Scientist: The target is small ribosomal subunit protein bS16: MAVKIRLARGGAKKRPFYRVVIANAAAPRDGDFLEKVGTYNPMLASDNSERVVLKKDRIEYWLGTGAKPTERVAKFIEQAGLTLPEKVKKEMDVKAKNRKARSSKQEAKEA

The starting binder is this nanobody: EVQLLESGGGEVQPGGSLRLSCAASGFTIRDALMSWYRQAPGKQREWVSVIFKRAILVYAESVKGRFTISRDNAKNTLYLQMSSLRAEDTAVYYCAKFSTSSYGSADYWGQGTLVTVKP

Computed backbone of the complex, before any changes:
């Protein structure tokens, strides 16, 4: 089992704000994390540079230890210009392929 | 006062085993997020393993399958069982305590114990 790089909810109920954290994959609800490595503010426009802020050097470090980003965080990492480890990219590619296969199956069924 | 005292380091041949101990005082180890880190000469300190509060054990990929973190709540002591040691495991090993107020930085570190794996 590896640590995850995942979103942790913060902020008020009507004003969601997320921390990007290094945390336990198996018990995400206890709130404990090893490190905050960024923030995500979904209230900001998609072109606002403050919407997703990453500590790139810390993320690169944790990826090197085997930490696994969630799909949402992995997209943030790639959008920030960082390279995901090959193992992580393979897992993301398999998940994307499986989603595409399910979508194609659904479309054929509806047609 | 919080103190962390590591012990059990030493010199070992490749493939060998060691058990590190971290005796904790000033807090209850069961209630804390506890971790092992290591620092090789000339390198940055790197994470090795963590035990989360609900006894969830997680390891860095480089040590997974070779190292086992555990704790003894009655002795208030954290352990790292190391096996199949390699030259690249040579480092000073540190026990660390985390709390929510540290925001991802350890509150307290031990003084470290040296592990040397002879080539």
């Amino acid at each position: 089992m590896a640590v995850k790089i995942r979103l942790a909810r913060g902020g008020a109920k009507k004003r969601p704000f997320y921390r990007v954290v290094i945390a336990n994959a198996a018990a995400p609800r206890d709130g404990d994390f090893l490190e905050k490595v960024g923030t995500y503010n979904p209230m900001l426009a998609s072109d606002n540079s403050e919407r997703v802020v990453l500590k790139k050097d810390r993320i690169e470090y944790w990826l090197g230890t085997g930490a696994k980003p969630t799909e949402r965080v992995a997209k943030f990492i790639e959008q920030a210009g960082l390279t995901l480890p090959e193992k992580v990219k393979k897992e993301m590619d398999v998940k994307a392929k499986n989603r595409k296969a399910r979508s194609s199956k659904q479309e054929a069924k509806e047609a | 006062e919080v103190q962390l005292l590591e012990s059990g380091g030493g010199e070992v041949q490749p493939g060998g085993s060691l058990r590190l101990s971290c005796a904790a005082s000033g807090f209850t180890i069961r209630d804390a997020l506890m971790s092992w880190y290591r620092q090789a000469p000339g390198k940055q300190r790197e994470w090795v393993s963590v035990i989360f509060k609900r006894a969830i054990l997680v390891y860095a990929e480089s040590v997974k399958g070779r190292f086992t973190i555990s704790r003894d709540n009655a002795k208030n002591t954290l352990y790292l069982q190391m096996s199949s040691l390699r030259a690249e495991d040579t480092a000073v090993y540190y026990c660390a305590k985390f709390s929510t107020s540290s925001y991802g930085s350890a509150d307290y570190w031990g003084q470290g114990t040296l592990v040397t794996v002879k080539p």

All structures and binding outcomes here are computed predictions, not measurements.

Numbering sequentially along each chain, if we swap in p.Ile56Phe and p.Val58Leu in CDR2, does the binder hold on any differently?

Colleague: Yes, its predicted hold weakens. In the starting design, Ile56 rests against target Asn24, and Val58 against target Ala2 and Val3. The mutant has no reliable pose, so crowding by the larger side chains is only a guess. The starting design remains our template, the best so far.

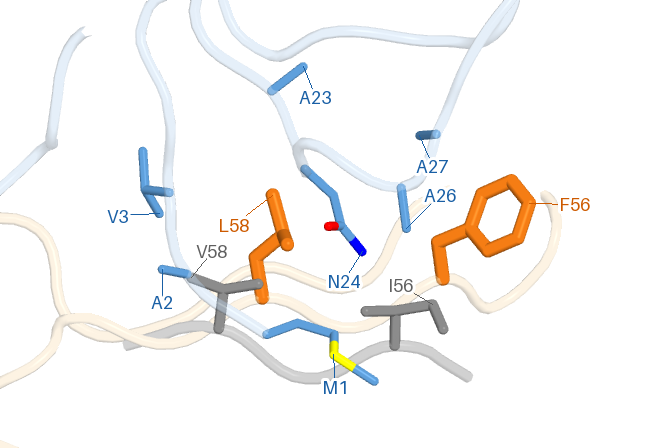
Binder p.Val58Leu and p.Ile56Phe near target Ala2, Val3 and Asn24, with old side chains gray, new ones orange and target residues blue. Throughout, dashed lines are the polar contacts of just the one model drawn; the text goes by what most predictions agree on, which may be fewer bonds.

Scientist: Are p.Val50Thr and p.Val58Leu in CDR2, with p.Phe98Leu in CDR3, likely to strengthen binding?

Colleague: No, they are predicted to weaken it, so the template stays. Its Val50 and Phe98 both lie against target Leu34. Adding polarity and removing a ring may spoil that hydrophobic patch, but the mutant's placement is uncertain and no replacement is isolated.

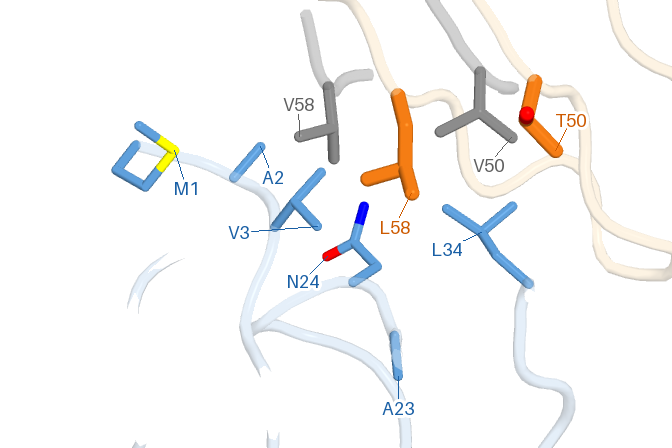
Binder p.Val58Leu and p.Val50Thr with target Ala2, Val3 and Leu34.

Scientist: Assuming a mutant with p.Val50Phe, p.Ile56Asn and p.Thr100Arg were built, would it beat the template?

Colleague: It is expected to fall short, and is dropped. It alters the binder's contacts with target Leu34 and Asn24, plus a CDR3 threonine that grazes target Asp32. Without a dependable model of the complex, the cause stays open.

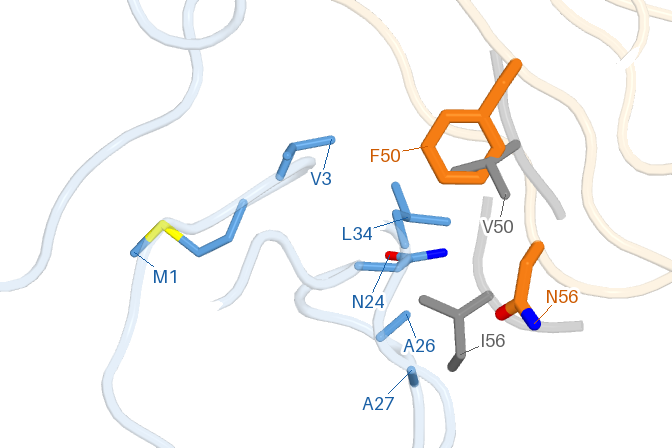
Binder p.Ile56Asn and p.Val50Phe with target Asn24 and Leu34.

Scientist: Does p.Val50Phe with p.Tyr59Leu, both in CDR2, enhance binding?

Colleague: No, it reduces predicted binding, and neither is kept. Binder Tyr59 only brushes target Met1, so the bulky ring beside target Leu34 is the more obvious suspect, although this mutant cannot be placed reliably either.

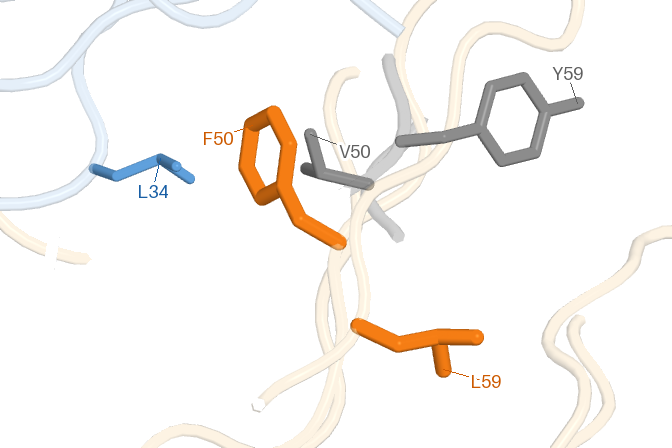
Binder p.Val50Phe and p.Tyr59Leu with target Leu34.

Scientist: Can you tell me how binding shifts, if at all, with p.Val50Tyr alone?

Colleague: It shifts downward in the prediction, so Val50 stays. There is no trustworthy pose, but here one replacement is responsible. I infer that the space beside target Leu34 suits a small nonpolar side chain, which also fits the threonine and phenylalanine mutants.

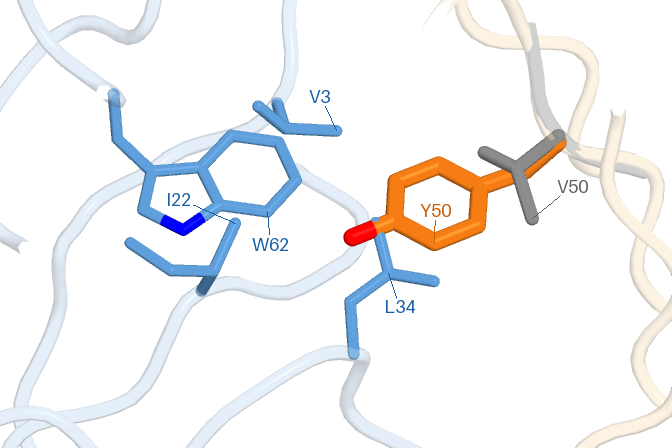
Binder p.Val50Tyr, laid onto the earlier design's pose, with target Val3, Leu34 and Trp62.

Scientist: Suppose p.Ile56Asp were introduced. What would happen to binding?

Colleague: It is predicted to improve. Isoleucine simply leans on target Asn24, whereas aspartate keeps that contact and adds a hydrogen bond. A carboxylate can accept a hydrogen bond from an amide, which probably makes it the better partner. This mutant becomes the template.

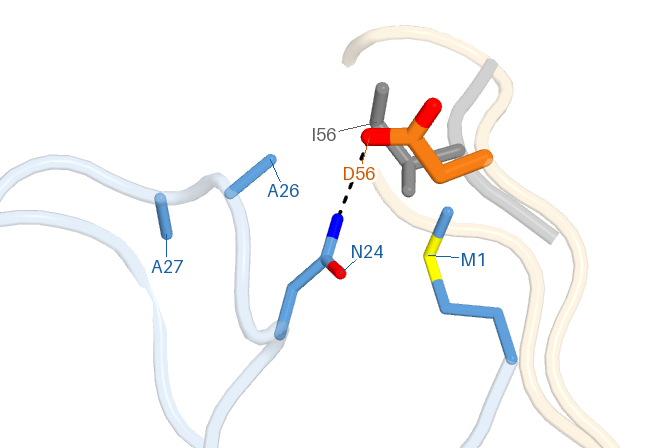
Binder p.Ile56Asp with target Met1, Asn24, Ala26 and Ala27.

Scientist: If we swap in p.Lys53Arg, p.Arg54Asn and p.Leu57Ile in CDR2, does the hold change?

Colleague: Yes, the modelled hold is better, and all three carry forward. Binder Arg53 keeps lysine's packing and salt bridge with target Asp32 and adds a backbone hydrogen bond to it. Position 54 trades a glancing contact with target Ala26 for one with Asn24, while 57 has no stable contact either way. Arg53 is the plausible contributor, though it is not tested alone.

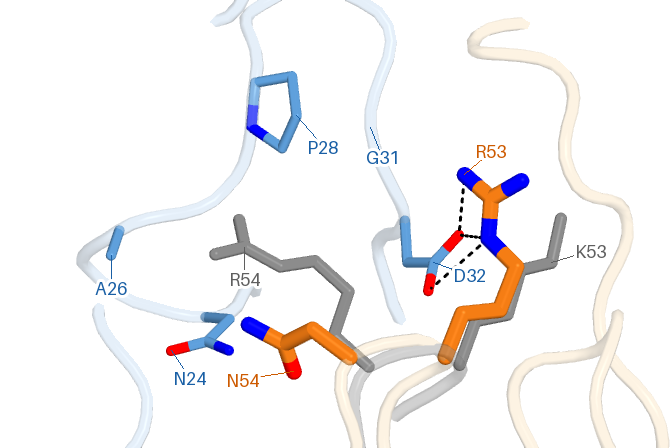
Binder p.Lys53Arg and p.Arg54Asn with target Asn24, Ala26 and Asp32.

Scientist: Is p.Asp56Thr, with p.Ala106Tyr in CDR3, likely to strengthen binding?

Colleague: No, the prediction is weaker binding, so the template stands. Threonine still touches target Asn24 but loses aspartate's hydrogen bond. Binder position 106 engages the target in neither form, so the missing bond is the likelier cause, although an indirect effect of the tyrosine is possible.

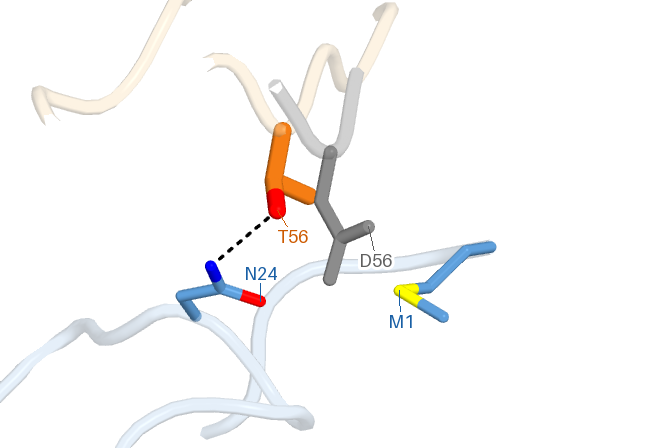
Binder p.Asp56Thr with target Met1 and Asn24.

Scientist: If p.Ser101Ile in CDR3 were built, would it beat the template?

Colleague: Probably not; they are predicted to be about even. Serine skims target Phe33, while isoleucine finds no lasting contact, so its hydrophobic bulk seems to go unused. Binder Arg53 also loses its packing against target Asp32. We keep the template.

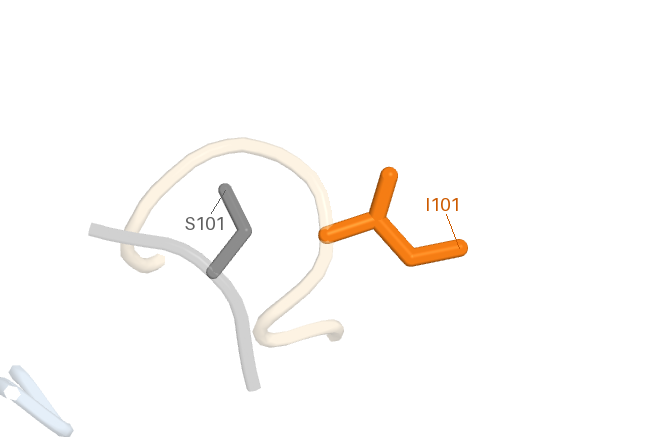
Binder p.Ser101Ile, with no target residue close enough to draw.

Scientist: Does combining p.Ser35Trp in CDR1 with p.Phe52Tyr and p.Arg53Asn in CDR2 enhance binding?

Colleague: No, it reduces predicted binding sharply and is discarded. In the template, Ser35 just reaches target Leu34, Phe52 sits against target Val3, Ala23, Asn24 and Asp32, and Arg53 pairs with that aspartate. Neutral asparagine cannot form the salt bridge, and the tryptophan or added hydroxyl may not fit. With no credible pose, I cannot divide the blame.

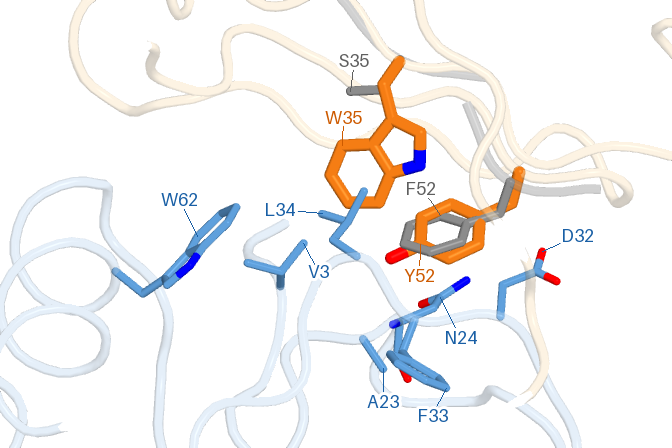
Binder p.Phe52Tyr and p.Ser35Trp, laid onto the earlier design's pose, with target Ala23, Asn24, Asp32 and Leu34.

Scientist: How does binding shift, if at all, with p.Ser102Gly in CDR3?

Colleague: Computed binding hardly shifts, and the template is unchanged. Serine lightly touches target Phe33, and glycine is similarly peripheral to target Arg19 and Phe33. The serine side chain apparently contributes little.

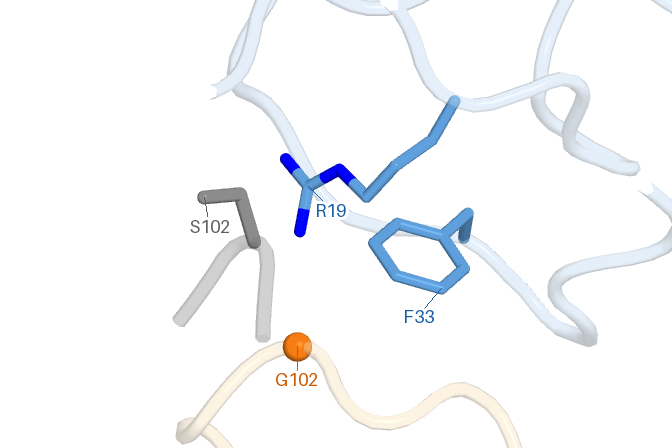
Binder p.Ser102Gly with target Arg19 and Phe33.

Scientist: Suppose we introduce p.Val58Ala in CDR2 and p.Ser105Pro in CDR3. What happens?

Colleague: Binding is expected to improve, making this the template. Binder Ala58 keeps target Ala2 but gives up Val3, while binder Tyr59 gains a backbone-to-backbone hydrogen bond with target Met1. The smaller side chain may let the chains approach, consistent with the poorer Leu58 mutants. Position 105 has no persistent contact before or after, but proline could help by shaping CDR3, so the credit belongs to the pair.

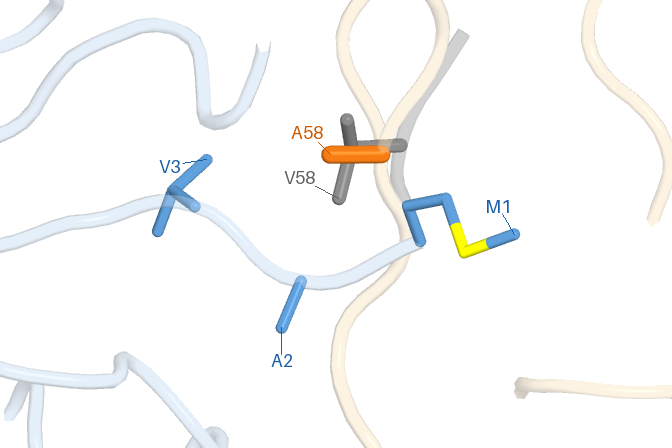
Binder p.Val58Ala with target Met1, Ala2 and Val3.

Scientist: If we swap in p.Asp107Tyr in CDR3, does the binder hold on differently?

Colleague: Not really; the predicted hold is much the same. Unlike aspartate, tyrosine reaches the target, hydrogen bonding to its Leu34 backbone. Meanwhile, target Phe33 gains packing from binder Phe98 and loses it from binder Leu33. The changes may offset one another, and the replacement is not retained.

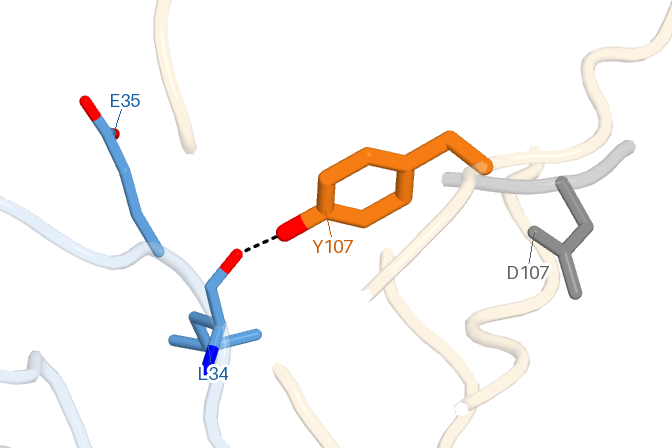
Binder p.Asp107Tyr with target Leu34 and Glu35.

Scientist: Are p.Arg30Ser in CDR1 and p.Thr100Pro in CDR3 likely to strengthen binding?

Colleague: Yes, that is the prediction, and both join the template. Binder position 30 stays out of steady contact. Position 100, which had none in the preceding template, now grazes target Gly31 and Asp32. Further along, binder Tyr103 gains a main-chain hydrogen bond with the backbone of target Lys36. Proline may set the loop in a suitable shape, though its effect is not separated from Ser30's.

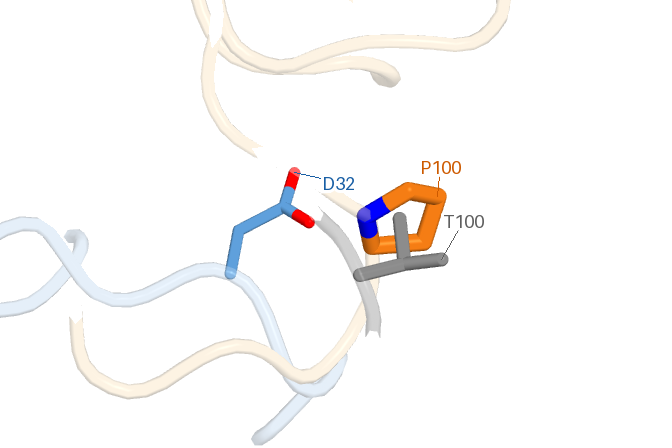
Binder p.Thr100Pro with target Asp32.

Scientist: Assuming p.Leu33Pro in CDR1 were built, would it bind better than the template?

Colleague: Probably not; they are modelled as roughly even, so leucine stays. It contacts target Asp32, Phe33 and Leu34, whereas proline keeps only Asp32. Binder Trp47 loses target Leu34, and binder Arg53 its bond to target Asp30. Perhaps in compensation, binder Phe52 trades target Ala23 for Leu34, and binder Tyr103 adds a backbone bond with target Glu35.

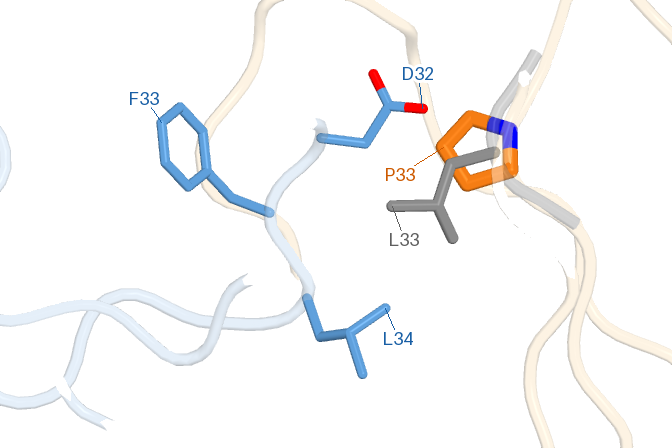
Binder p.Leu33Pro with target Asp32, Phe33 and Leu34.

Scientist: Does p.Ser101Gly enhance binding?

Colleague: Yes, it enhances predicted binding and is carried forward. Serine only brushes target Gly31, but glycine hydrogen bonds to it, backbone to backbone. Glycine may permit a conformation that is awkward for serine or isoleucine, although isoleucine was tried on an earlier template. Elsewhere, binder Ala58 gains packing with target Val3, and binder Asp56 loses its packing with target Asn24.

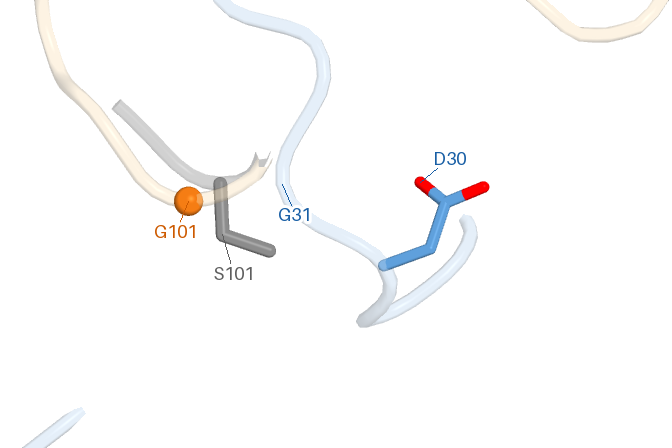
Binder p.Ser101Gly with target Asp30 and Gly31.

Scientist: Can you tell me how binding shifts with p.Tyr103Ile and p.Gly104Arg in CDR3?

Colleague: It shifts downward in the prediction, so neither is adopted. Besides its backbone bond, binder Tyr103 lies against target Arg19, Val21, Phe33 and Lys36 and hydrogen bonds to that arginine. Isoleucine, lacking the ring and hydroxyl, makes only faint contacts. Binder Gly104 skims target Phe33 and Leu34, and arginine only the latter. The backbone bonds from binder Arg53 and Gly101 to target Asp32 and Gly31 also disappear, though binder Asp56 regains target Asn24. Losing tyrosine probably matters, but replacing glycine could also distort the loop.

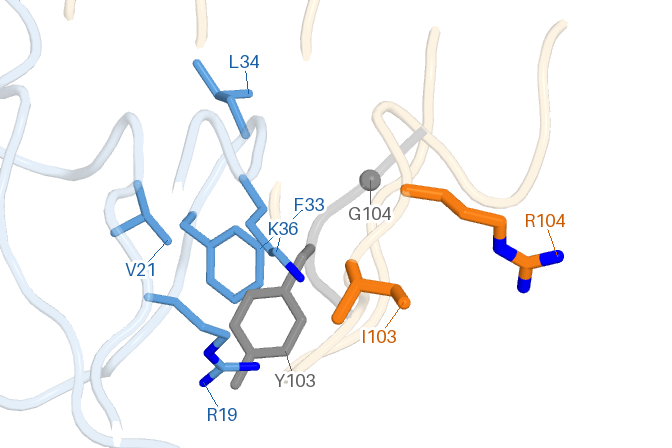
Binder p.Tyr103Ile and p.Gly104Arg with target Arg19, Val21, Phe33, Leu34 and Lys36.

Scientist: Suppose p.Ser102Pro were introduced. What would happen to binding?

Colleague: It is expected to weaken, so serine stays. Proline makes marginal contact with target Arg19 and Phe33, much as serine does with Phe33. However, target Asp32 loses packing from binder Phe52 and Arg53, and its backbone hydrogen bond with the latter. Since glycine was tolerated here earlier, proline's rigidity may be shifting how the binder sits.

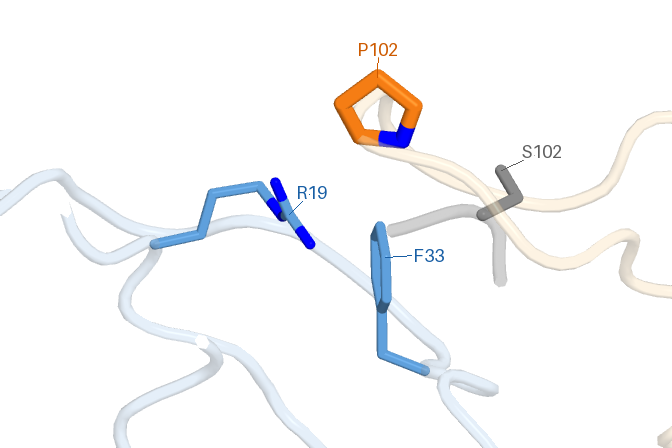
Binder p.Ser102Pro, with the old binder laid onto the new pose, beside target Arg19 and Phe33.

Scientist: Which design is best overall?

Colleague: The one carrying p.Arg30Ser, p.Lys53Arg, p.Arg54Asn, p.Ile56Asp, p.Leu57Ile, p.Val58Ala, p.Thr100Pro, p.Ser101Gly and p.Ser105Pro. It is predicted to bind far better than the start, with a confidently modelled interface.

Its sequence is: EVQLLESGGGEVQPGGSLRLSCAASGFTISDALMSWYRQAPGKQREWVSVIFRNADIAYAESVKGRFTISRDNAKNTLYLQMSSLRAEDTAVYYCAKFSPGSYGPADYWGQGTLVTVKP

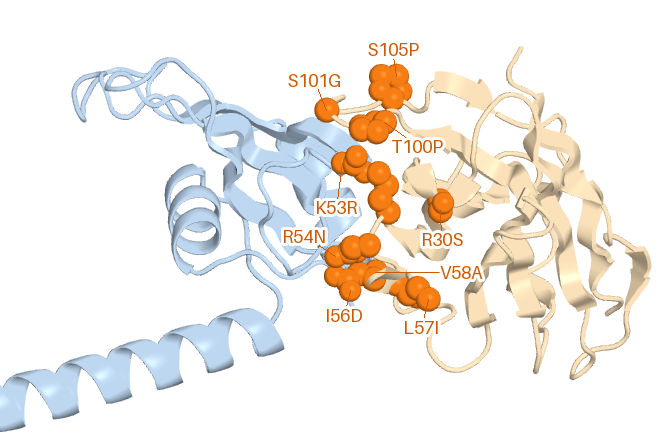
The whole final complex, with the target pale blue, the binder pale orange and side chains that differ from the start as orange spheres.

Scientist: What does this target want from a binder?

Colleague: The predictions favor hydrophobic cover for target Leu34, supplied by binder Leu33, Trp47, Phe98 and a compact Val50. In the binder's framework, Trp47 also meets target Val3, Tyr61, Trp62 and Thr65, while Glu46 and Glu61 contact target Tyr61 and Thr65 respectively, though none of these was varied. Around target Asp32, the favored arrangement is an aromatic Phe52 and a positively charged Arg53. Binder Asp56 helps when introduced, but its contact with target Asn24 does not persist in the final model.

They also favor close backbone pairing: a small Ala58 beside the bond from binder Tyr59 to target Met1, a flexible Gly101 against target Gly31, and Tyr103 against target Lys36, with its aromatic side chain available for the surface around target Arg19, Val21 and Phe33. Binder prolines at 100 and 105 accompany gains, each alongside another replacement.

The predictions argue against tyrosine at binder position 50 and proline at 102. Less certainly, because those replacements come in groups, they discourage enlarging 35 or 58, removing the charge at 53, and giving up Tyr103.